Scientist: The target is a histidine-containing phosphotransfer protein from Cucurbitaceae: MSASTSSSAPAPAPASGSSTASDHPQRHMIRKFIQALREQGFLDDNFNNQMNLHENRNSLATFCGDAEPKLDRVEKLLARETVEFDTVMNLMESLKTNAAGVGGKRLSTACAEMQDLCTDNNAEPLQEAYRKVTWEYYVLRDCFHHILQAERAIQMSSEE

The starting design is a 91-residue minibinder: GKEELIKGFEELRKKAKEKVKDEQDKQEIVELADLVIDKLKSGKLNIDLFRVYKSMLMDLVENYIDDPDFKDLYEFLQNSPKGVDDKNYLN

Folding the sequences together gives this model.
Amino acid sequence: MSASTSSSAPAPAPASGSSTASDHPQRHMIRKFIQALREQGFLDDNFNNQMNLHENRNSLATFCGDAEPKLDRVEKLLARETVEFDTVMNLMESLKTNAAGVGGKRLSTACAEMQDLCTDNNAEPLQEAYRKVTWEYYVLRDCFHHILQAERAIQMSSEE
Amino acid sequence: GKEELIKGFEELRKKAKEKVKDEQDKQEIVELADLVIDKLKSGKLNIDLFRVYKSMLMDLVENYIDDPDFKDLYEFLQNSPKGVDDKNYLN
């Protein structure tokens, strides 16, 4: 990854360059973090690491803000004496689609598994499936919080 | 347990500050260790995410295992948390 491949500009205009003599340590670490997440299956190719920092902040924060009310509502629906399978399935479809859009493959898969249980009207394993969906959501949220914090630090250092 | 994990990451941070000459490696080890310590103390560290941080730290520390301190710390990382089942948060 020498300086020859993408850009070569030194410090005065921030450009994605292989030069990196003025690289913020967070930039190098965030690239390694994202790569580790991809290698371990937390993020797939739908996660767009080519988006600028502003677009990432909006997209990831919106995903989390939309997801948590849906998870809260599913928890309440599952606590009822009679499970409304169609309503739970529709909420899981929405969360699945949004997770896929941000590259959250594990969460999207967990949502699909829970949908299958709703399609089969199979209430018994539904609590465990919900716990898996919740687990995968909070893992993804923690990953995104890390990425967003690192990108804020990079953005602040480049706004001189 | 959680207390032993915290002590291990604190020792890793200390040795990195003392002995790692490469400023980029030192900063990455210290920041990752600090992050893990903070999340362990708050009870907010998902075991799957811990494995990501562990993997990143092992890759960094591997370059320093000629030093017995870092060899011991590498083994600490390698063995932590051994045998944790299911997707639970570390406590």

Where do they meet?

Colleague: On a mostly helical target surface, where hydrophobic Met29, Phe33, Ala36, Leu37, Phe42, Trp135 and Val139 lie among polar residues such as Lys32, Arg106, Asp142 and His146. The binder presents its second and third helices and some loop residues. Every effect and structure I describe comes from a computed prediction of the interface, with nothing measured.

Scientist: Binder Leu49, in helix 3, rests against target Phe33 and Asp142. How does binding shift, if at all, with p.Leu49Phe?

Colleague: Predicted binding shifts sharply downward. The mutant has no reliable placement on the target, so I can only infer that the ring is too bulky here.

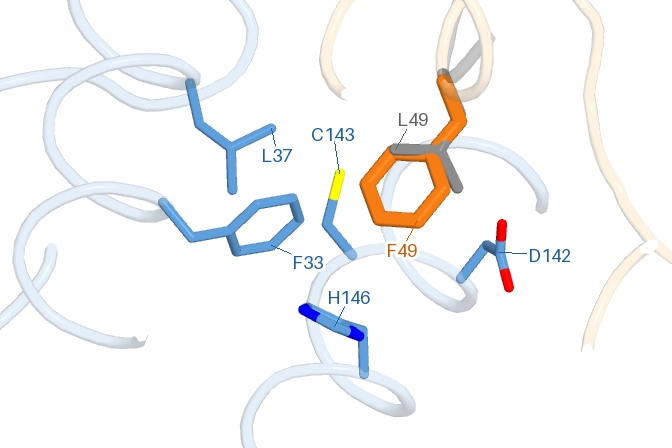
The p.Leu49Phe substitution, with the old side chain gray, the new one orange, and target Phe33, Leu37, Asp142, Cys143 and His146 blue. Throughout, dashed lines are the polar contacts of just the one model drawn; the discussion ignores those that don't recur across predictions.

Scientist: In the binder's loops, Lys44 grazes target Asp142 and Tyr89 leans on target Trp135. If I drop p.Lys44Arg + p.Tyr89Pro from the panel, do I miss a better binder?

Colleague: No, predicted binding declines. The binder shifts, its Leu35 meets target His146, and Arg44 remains marginal. Pro89 has no lasting contact, so lost aromatic packing may be the cost, though neither substitution is isolated.

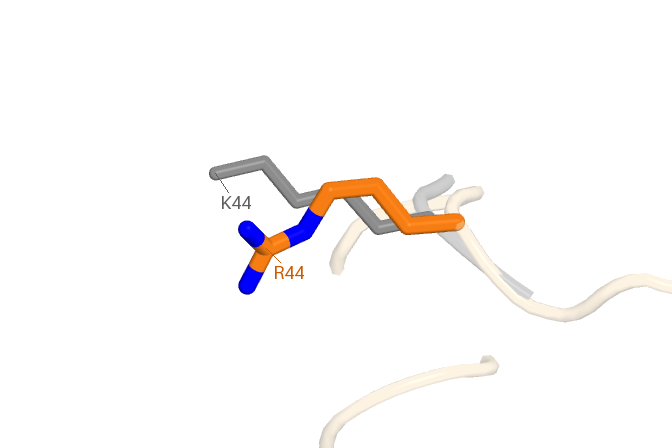
Close-up of p.Lys44Arg, with no target residue near enough to draw.

Scientist: Starting from those same contacts, would it bind better or worse after p.Lys44Arg + p.Tyr89Trp?

Colleague: Worse, the prediction says. Binder Leu35 again reaches target His146, but Trp89 finds no stable partner despite being aromatic. Arg44 sits near target Arg141, so charge repulsion may contribute too.

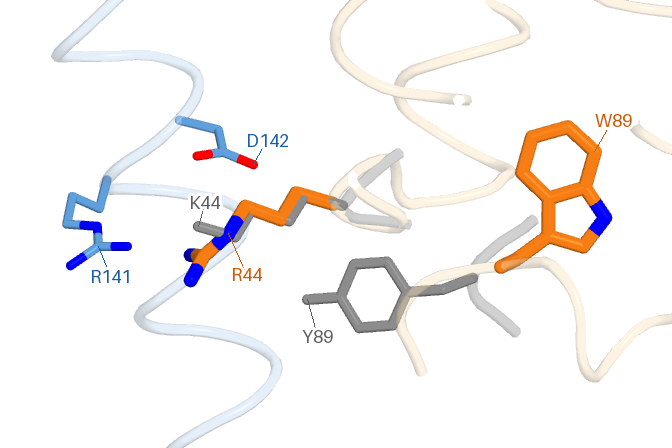
The p.Lys44Arg + p.Tyr89Trp mutant with target Arg141 and Asp142, the old binder overlaid on the new pose.

Scientist: Binder loop residue Tyr64 has no consistent target contact. Is p.Tyr64Ala an upgrade?

Colleague: Yes, a predicted upgrade, and it becomes the parent sequence, the best so far on which mutants are built. Ala64 makes no steady contact either. Binder Glu28 gains a hydrogen bond to target His28, while binder Asp48 and Leu60 meet target Val139 and Met29, respectively. Binder Gln24 and Glu31 lose their packing. The benefit seems indirect, perhaps from the loop settling differently.

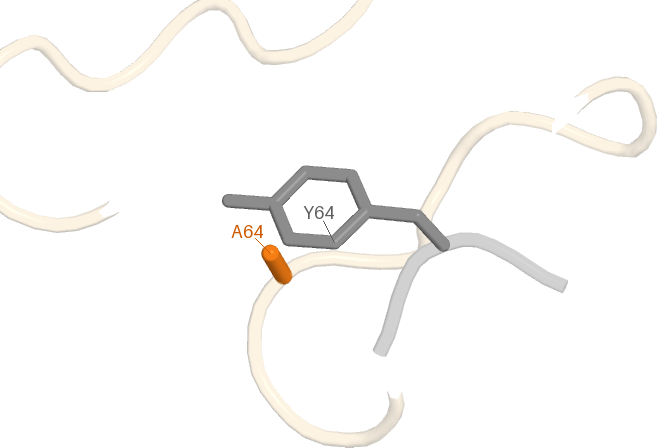
Close-up of p.Tyr64Ala, the old binder overlaid on the new pose, with no target residue near enough to draw.

Scientist: Binder Val52, in helix 3, nestles among target Phe33, Leu37 and Phe42. Which way does p.Val52Arg move binding, if at all?

Colleague: Far downward in the prediction, with no dependable bound arrangement. A long, charged side chain probably cannot fit this hydrophobic patch or shed its water cheaply.

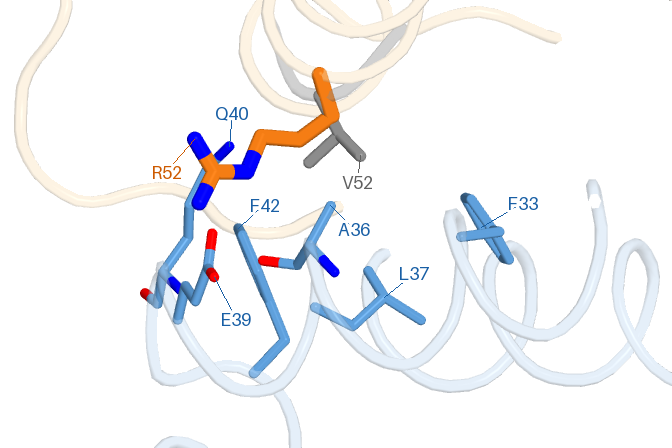
The p.Val52Arg mutant overlaid on the earlier pose, with target Phe33, Ala36, Leu37, Glu39, Gln40 and Phe42.

Scientist: Binder Lys44 still only brushes target Asp142. Would skipping p.Lys44Asn mean missing a better binder?

Colleague: No, it is expected to bind about the same, so lysine stays. Asparagine brushes the same residue, suggesting that the positive charge adds little.

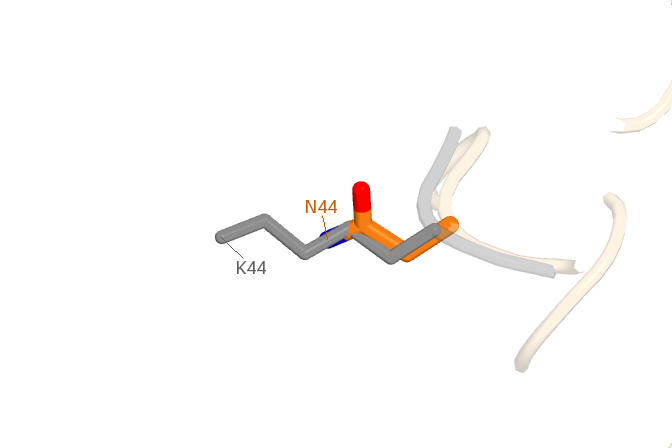
Close-up of p.Lys44Asn, with no target residue within drawing range.

Scientist: Binder loop residue Asn46 touches target Val139. Binder Tyr53, in helix 3, lies against target Phe33 and His146 and hydrogen-bonds to the latter. Better or worse after p.Asn46Phe + p.Tyr53Gln?

Colleague: Much worse, as modelled. No trustworthy pose emerges, and this pair alone cannot tell us which substitution is responsible.

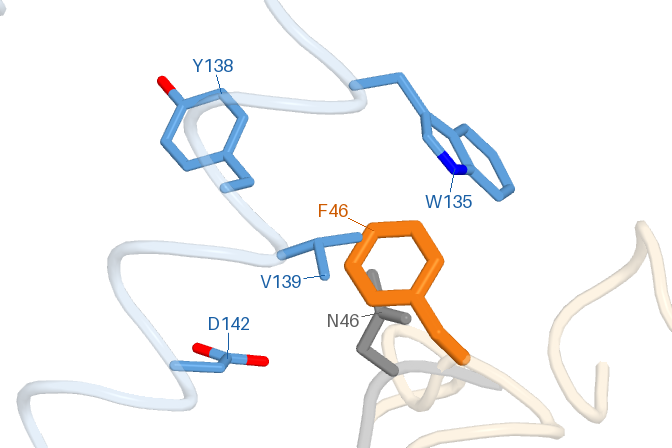
The p.Asn46Phe substitution with target Trp135, Tyr138, Val139 and Asp142.

Scientist: Is p.Tyr53Gln alone, replacing that same ring and hydroxyl, an upgrade over the parent sequence?

Colleague: No, it's a large predicted downgrade, again without a convincing pose. Glutamine can form hydrogen bonds, but probably cannot reproduce tyrosine's reach and aromatic packing. This substitution suffices for a severe loss, leaving the effect of p.Asn46Phe unknown.

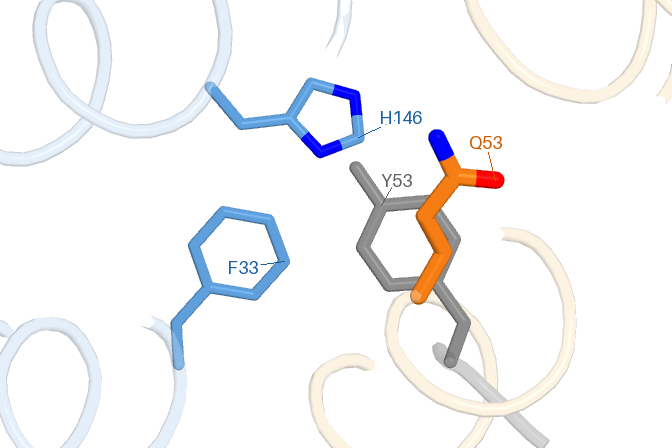
The p.Tyr53Gln substitution with target Phe33 and His146.

Scientist: Binder loop residue Asn88 sits against target Trp135. Does binding shift with p.Asn88Ser?

Colleague: It shifts upward in the prediction, and Ser88 joins the parent sequence. Serine hardly reaches that tryptophan, but binder Lys87 and Tyr89 now pack against it, with Lys87 also meeting target Lys132. The smaller residue may let its neighbours approach.

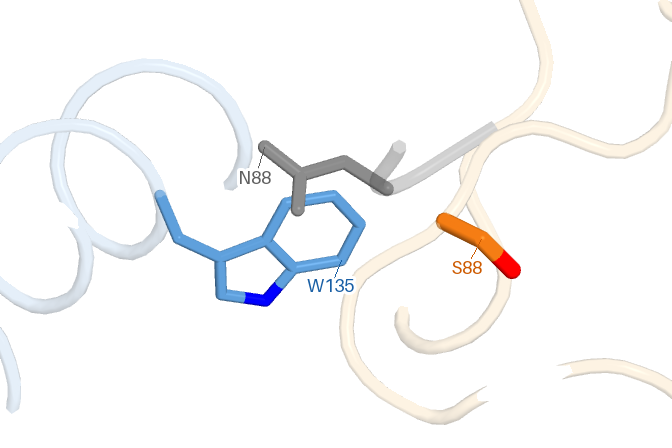
The p.Asn88Ser substitution with target Trp135.

Scientist: Binder Asn46 now contacts target Trp135 and hydrogen-bonds to target Asp142, while binder loop residue Leu60 touches target Met29. Would dropping p.Asn46Ser + p.Leu60Gly cost me a better binder?

Colleague: Yes, keep it: predicted binding improves, and both enter the parent sequence. Ser46 retains the tryptophan contact, while Gly60 has no regular partner. The binder shifts, its Leu32 meets target Lys32, and its Glu28 and Ser55 hydrogen-bond to target His28 and Gln40, respectively. Some packing against target Met29 and Ala36 goes, but binder Asp48 escapes the like charge of target Glu136. This reseating may explain the gain, which I can't assign to either substitution.

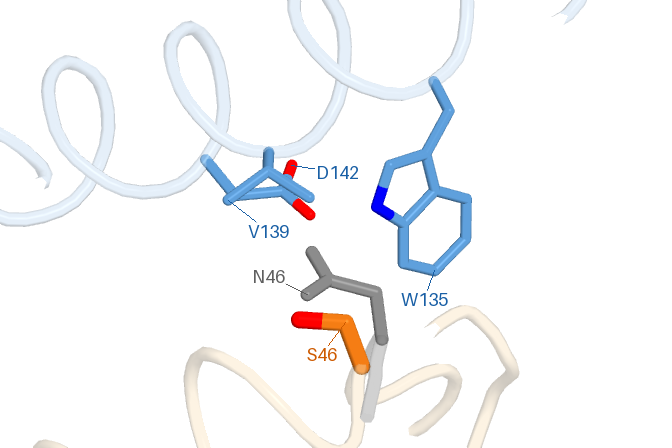
The p.Asn46Ser substitution with target Trp135, Val139 and Asp142.

Scientist: In helix 3, binder Asp48 forms a salt bridge with target Arg106, hydrogen-bonds to target Trp135 and touches target Phe42 and Val139. Binder Met56 covers target Lys32 and Phe33. Is binding better or worse after p.Asp48Ser + p.Met56Leu?

Colleague: Far worse, by prediction. Ser48 keeps only target Phe42, Leu56 moves to target Ala36, and a salt bridge between binder Lys87 and target Glu136 disappears. Losing aspartate's polar partners is a plausible cause, but the leucine may share the blame.

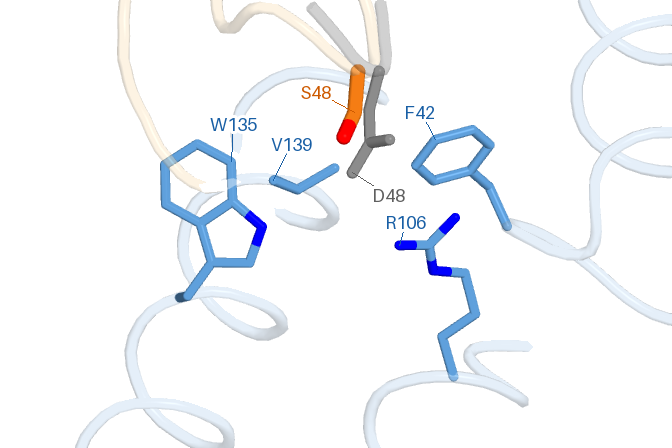
The p.Asp48Ser substitution with target Phe42, Arg106, Trp135 and Val139.

Scientist: Binder Arg51, in helix 3, skims target Gln40, as binder Ser88 does target Trp135. Is p.Arg51Gln + p.Ser88Asn an upgrade?

Colleague: No, it's a steep computed downgrade. Both contacts stay faint, but binder Leu32 leaves target Lys32 and binder Lys87 loses its salt bridge. Undoing the earlier serine substitution may unsettle that loop, although Gln51 could also matter.

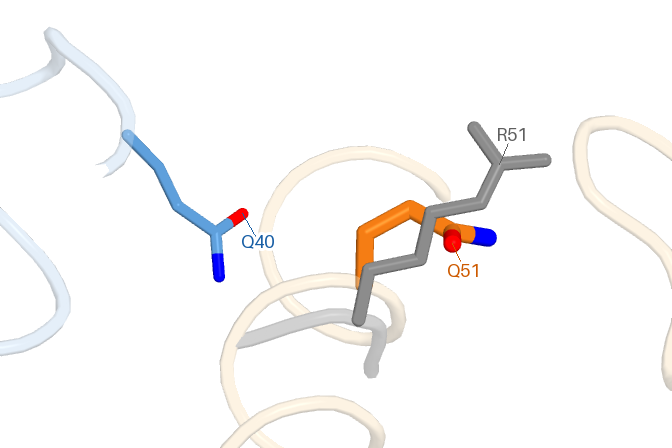
The p.Arg51Gln substitution with target Gln40.

Scientist: Given that light touch between binder Ser88 and target Trp135, how does binding respond to p.Ser88Tyr?

Colleague: It is predicted to fall a long way. Tyrosine packs against target Trp135, Tyr138 and Val139, and hydrogen-bonds to the backbone of the latter two and to target Asp142. Yet the binder shifts, and its Lys87 loses both target Trp135 and Glu136. A bulky residue here seems to gain contacts at its neighbour's expense.

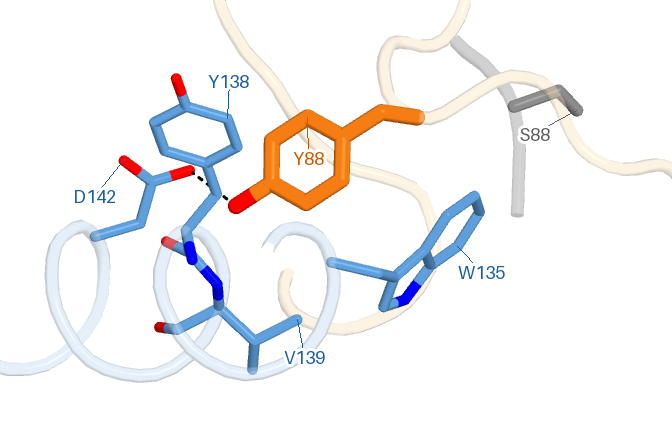
The p.Ser88Tyr substitution with target Trp135, Tyr138, Val139 and Asp142, the old binder overlaid on the new pose.

Scientist: Binder Lys39, in helix 2, scarcely reaches target His146 and Gln149. Would I miss a better binder by leaving out p.Lys39Met?

Colleague: No, drop it; modelled binding declines greatly. Methionine settles against target His146, but the pose changes, and binder Glu28 loses its hydrogen bond to target His28 and its salt bridge to target Lys32. Those losses may outweigh the local packing.

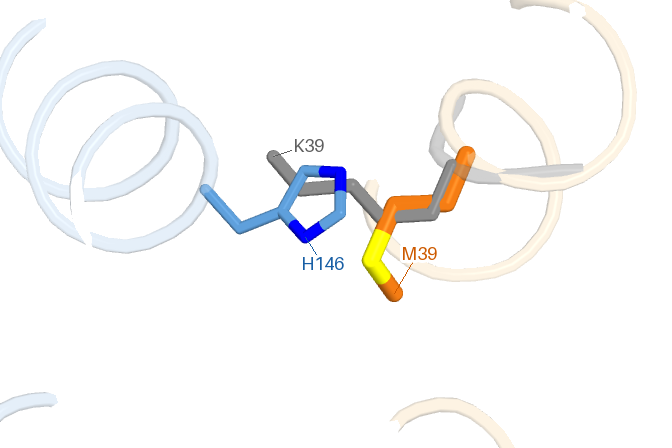
The p.Lys39Met substitution with target His146, the old binder overlaid on the new pose.

Scientist: Binder Lys39 and Arg51 both have only those glancing contacts. Better or worse with p.Lys39Glu + p.Arg51Met?

Colleague: Predicted to be much worse. Glu39 meets target His146, and Met51 stays peripheral. Binder Tyr53 loses its packing against that histidine, binder Ser55 loses its hydrogen bond, and binder Asp48 nears target Glu136 again. The more negative binder may seat less well, but the two effects can't be separated.

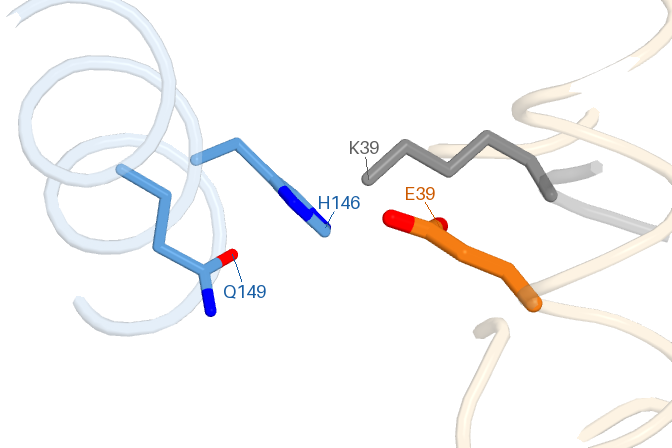
The p.Lys39Glu substitution with target His146 and Gln149.

Scientist: Binder Glu31, in helix 2, just grazes target Met29, and binder Lys39 remains at the rim. Is p.Glu31Val + p.Lys39Thr an upgrade?

Colleague: No, a major downgrade is expected. Val31 packs against target Met29 and Ala150, while Thr39 only brushes target His146. The binder moves, and its Leu32 leaves target Met29 and Lys32. Every mutant replacing Lys39 fares badly, hinting that it helps orient the binder, though its own contacts don't explain how.

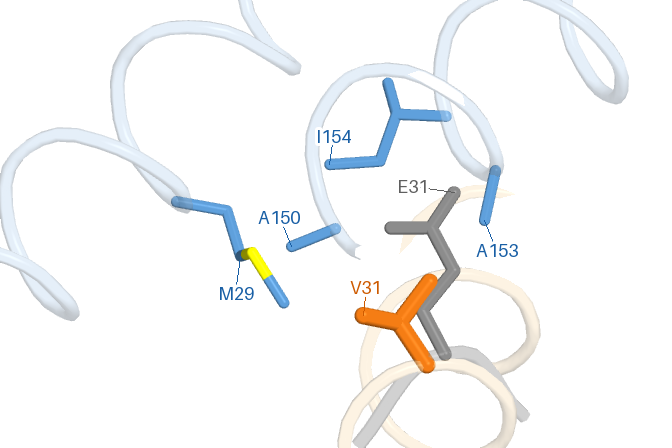
The p.Glu31Val substitution with target Met29, Ala150, Ala153 and Ile154, the old binder overlaid on the new pose.

Scientist: Binder Leu49 still rests against target Phe33 and Asp142. What shift, if any, comes with p.Leu49Ala?

Colleague: A large downward one in predicted binding. Alanine loses both contacts and merely skims target Val139. Since phenylalanine also fares poorly, this position probably needs something near leucine's size and shape.

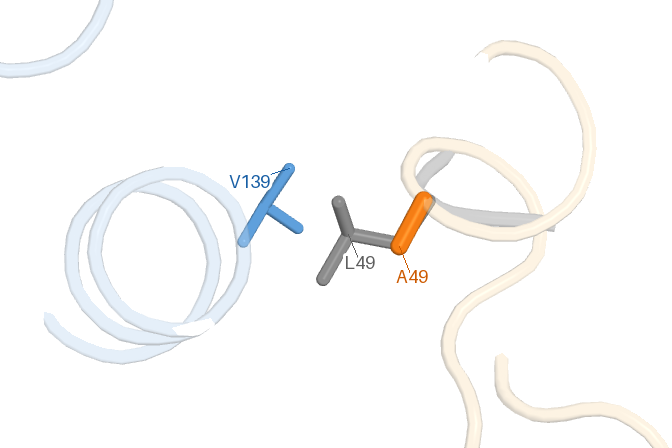
The p.Leu49Ala substitution with target Val139, the old binder overlaid on the new pose.

Scientist: Which design comes out best overall?

Colleague: The one carrying p.Asn46Ser + p.Leu60Gly + p.Tyr64Ala + p.Asn88Ser. It is predicted to bind far better than the start, with a confidently modelled interface: GKEELIKGFEELRKKAKEKVKDEQDKQEIVELADLVIDKLKSGKLSIDLFRVYKSMLMDGVENAIDDPDFKDLYEFLQNSPKGVDDKSYLN

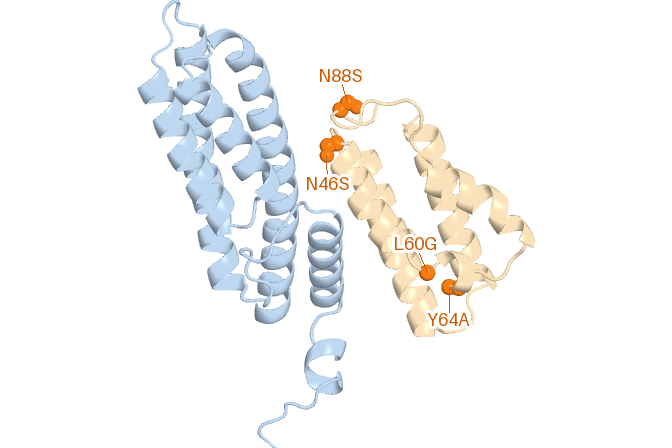
The final complex, with the target pale blue, the binder pale orange, and side chains that differ from the start as orange spheres.

Scientist: So what does this target want from a binder?

Colleague: The predictions favor a closely fitted helix 3 around target Phe33, with a medium aliphatic residue at binder position 49, a compact hydrophobic one at 52 and tyrosine at 53, which also hydrogen-bonds to target His146. They support keeping binder Asp48 opposite target Arg106 and the flexible binder Met56, though those two are only changed together.

Around that core, the favored pose pairs binder Glu28 with target His28 and Lys32, binder Leu32 with target Met29 and Lys32, and binder Ser55 with target Gln40. Binder Ser46, Lys87 and Tyr89 gather around target Trp135. All the predicted gains come with smaller binder loop residues, at 64, at 88, and jointly at 46 and 60.

On the binder, the predictions argue against resizing Leu49, putting arginine at 52, removing the ring at 53, enlarging Ser88 or replacing Lys39. Extra contacts at one position can come with poorer predicted binding when the rest of the interface moves.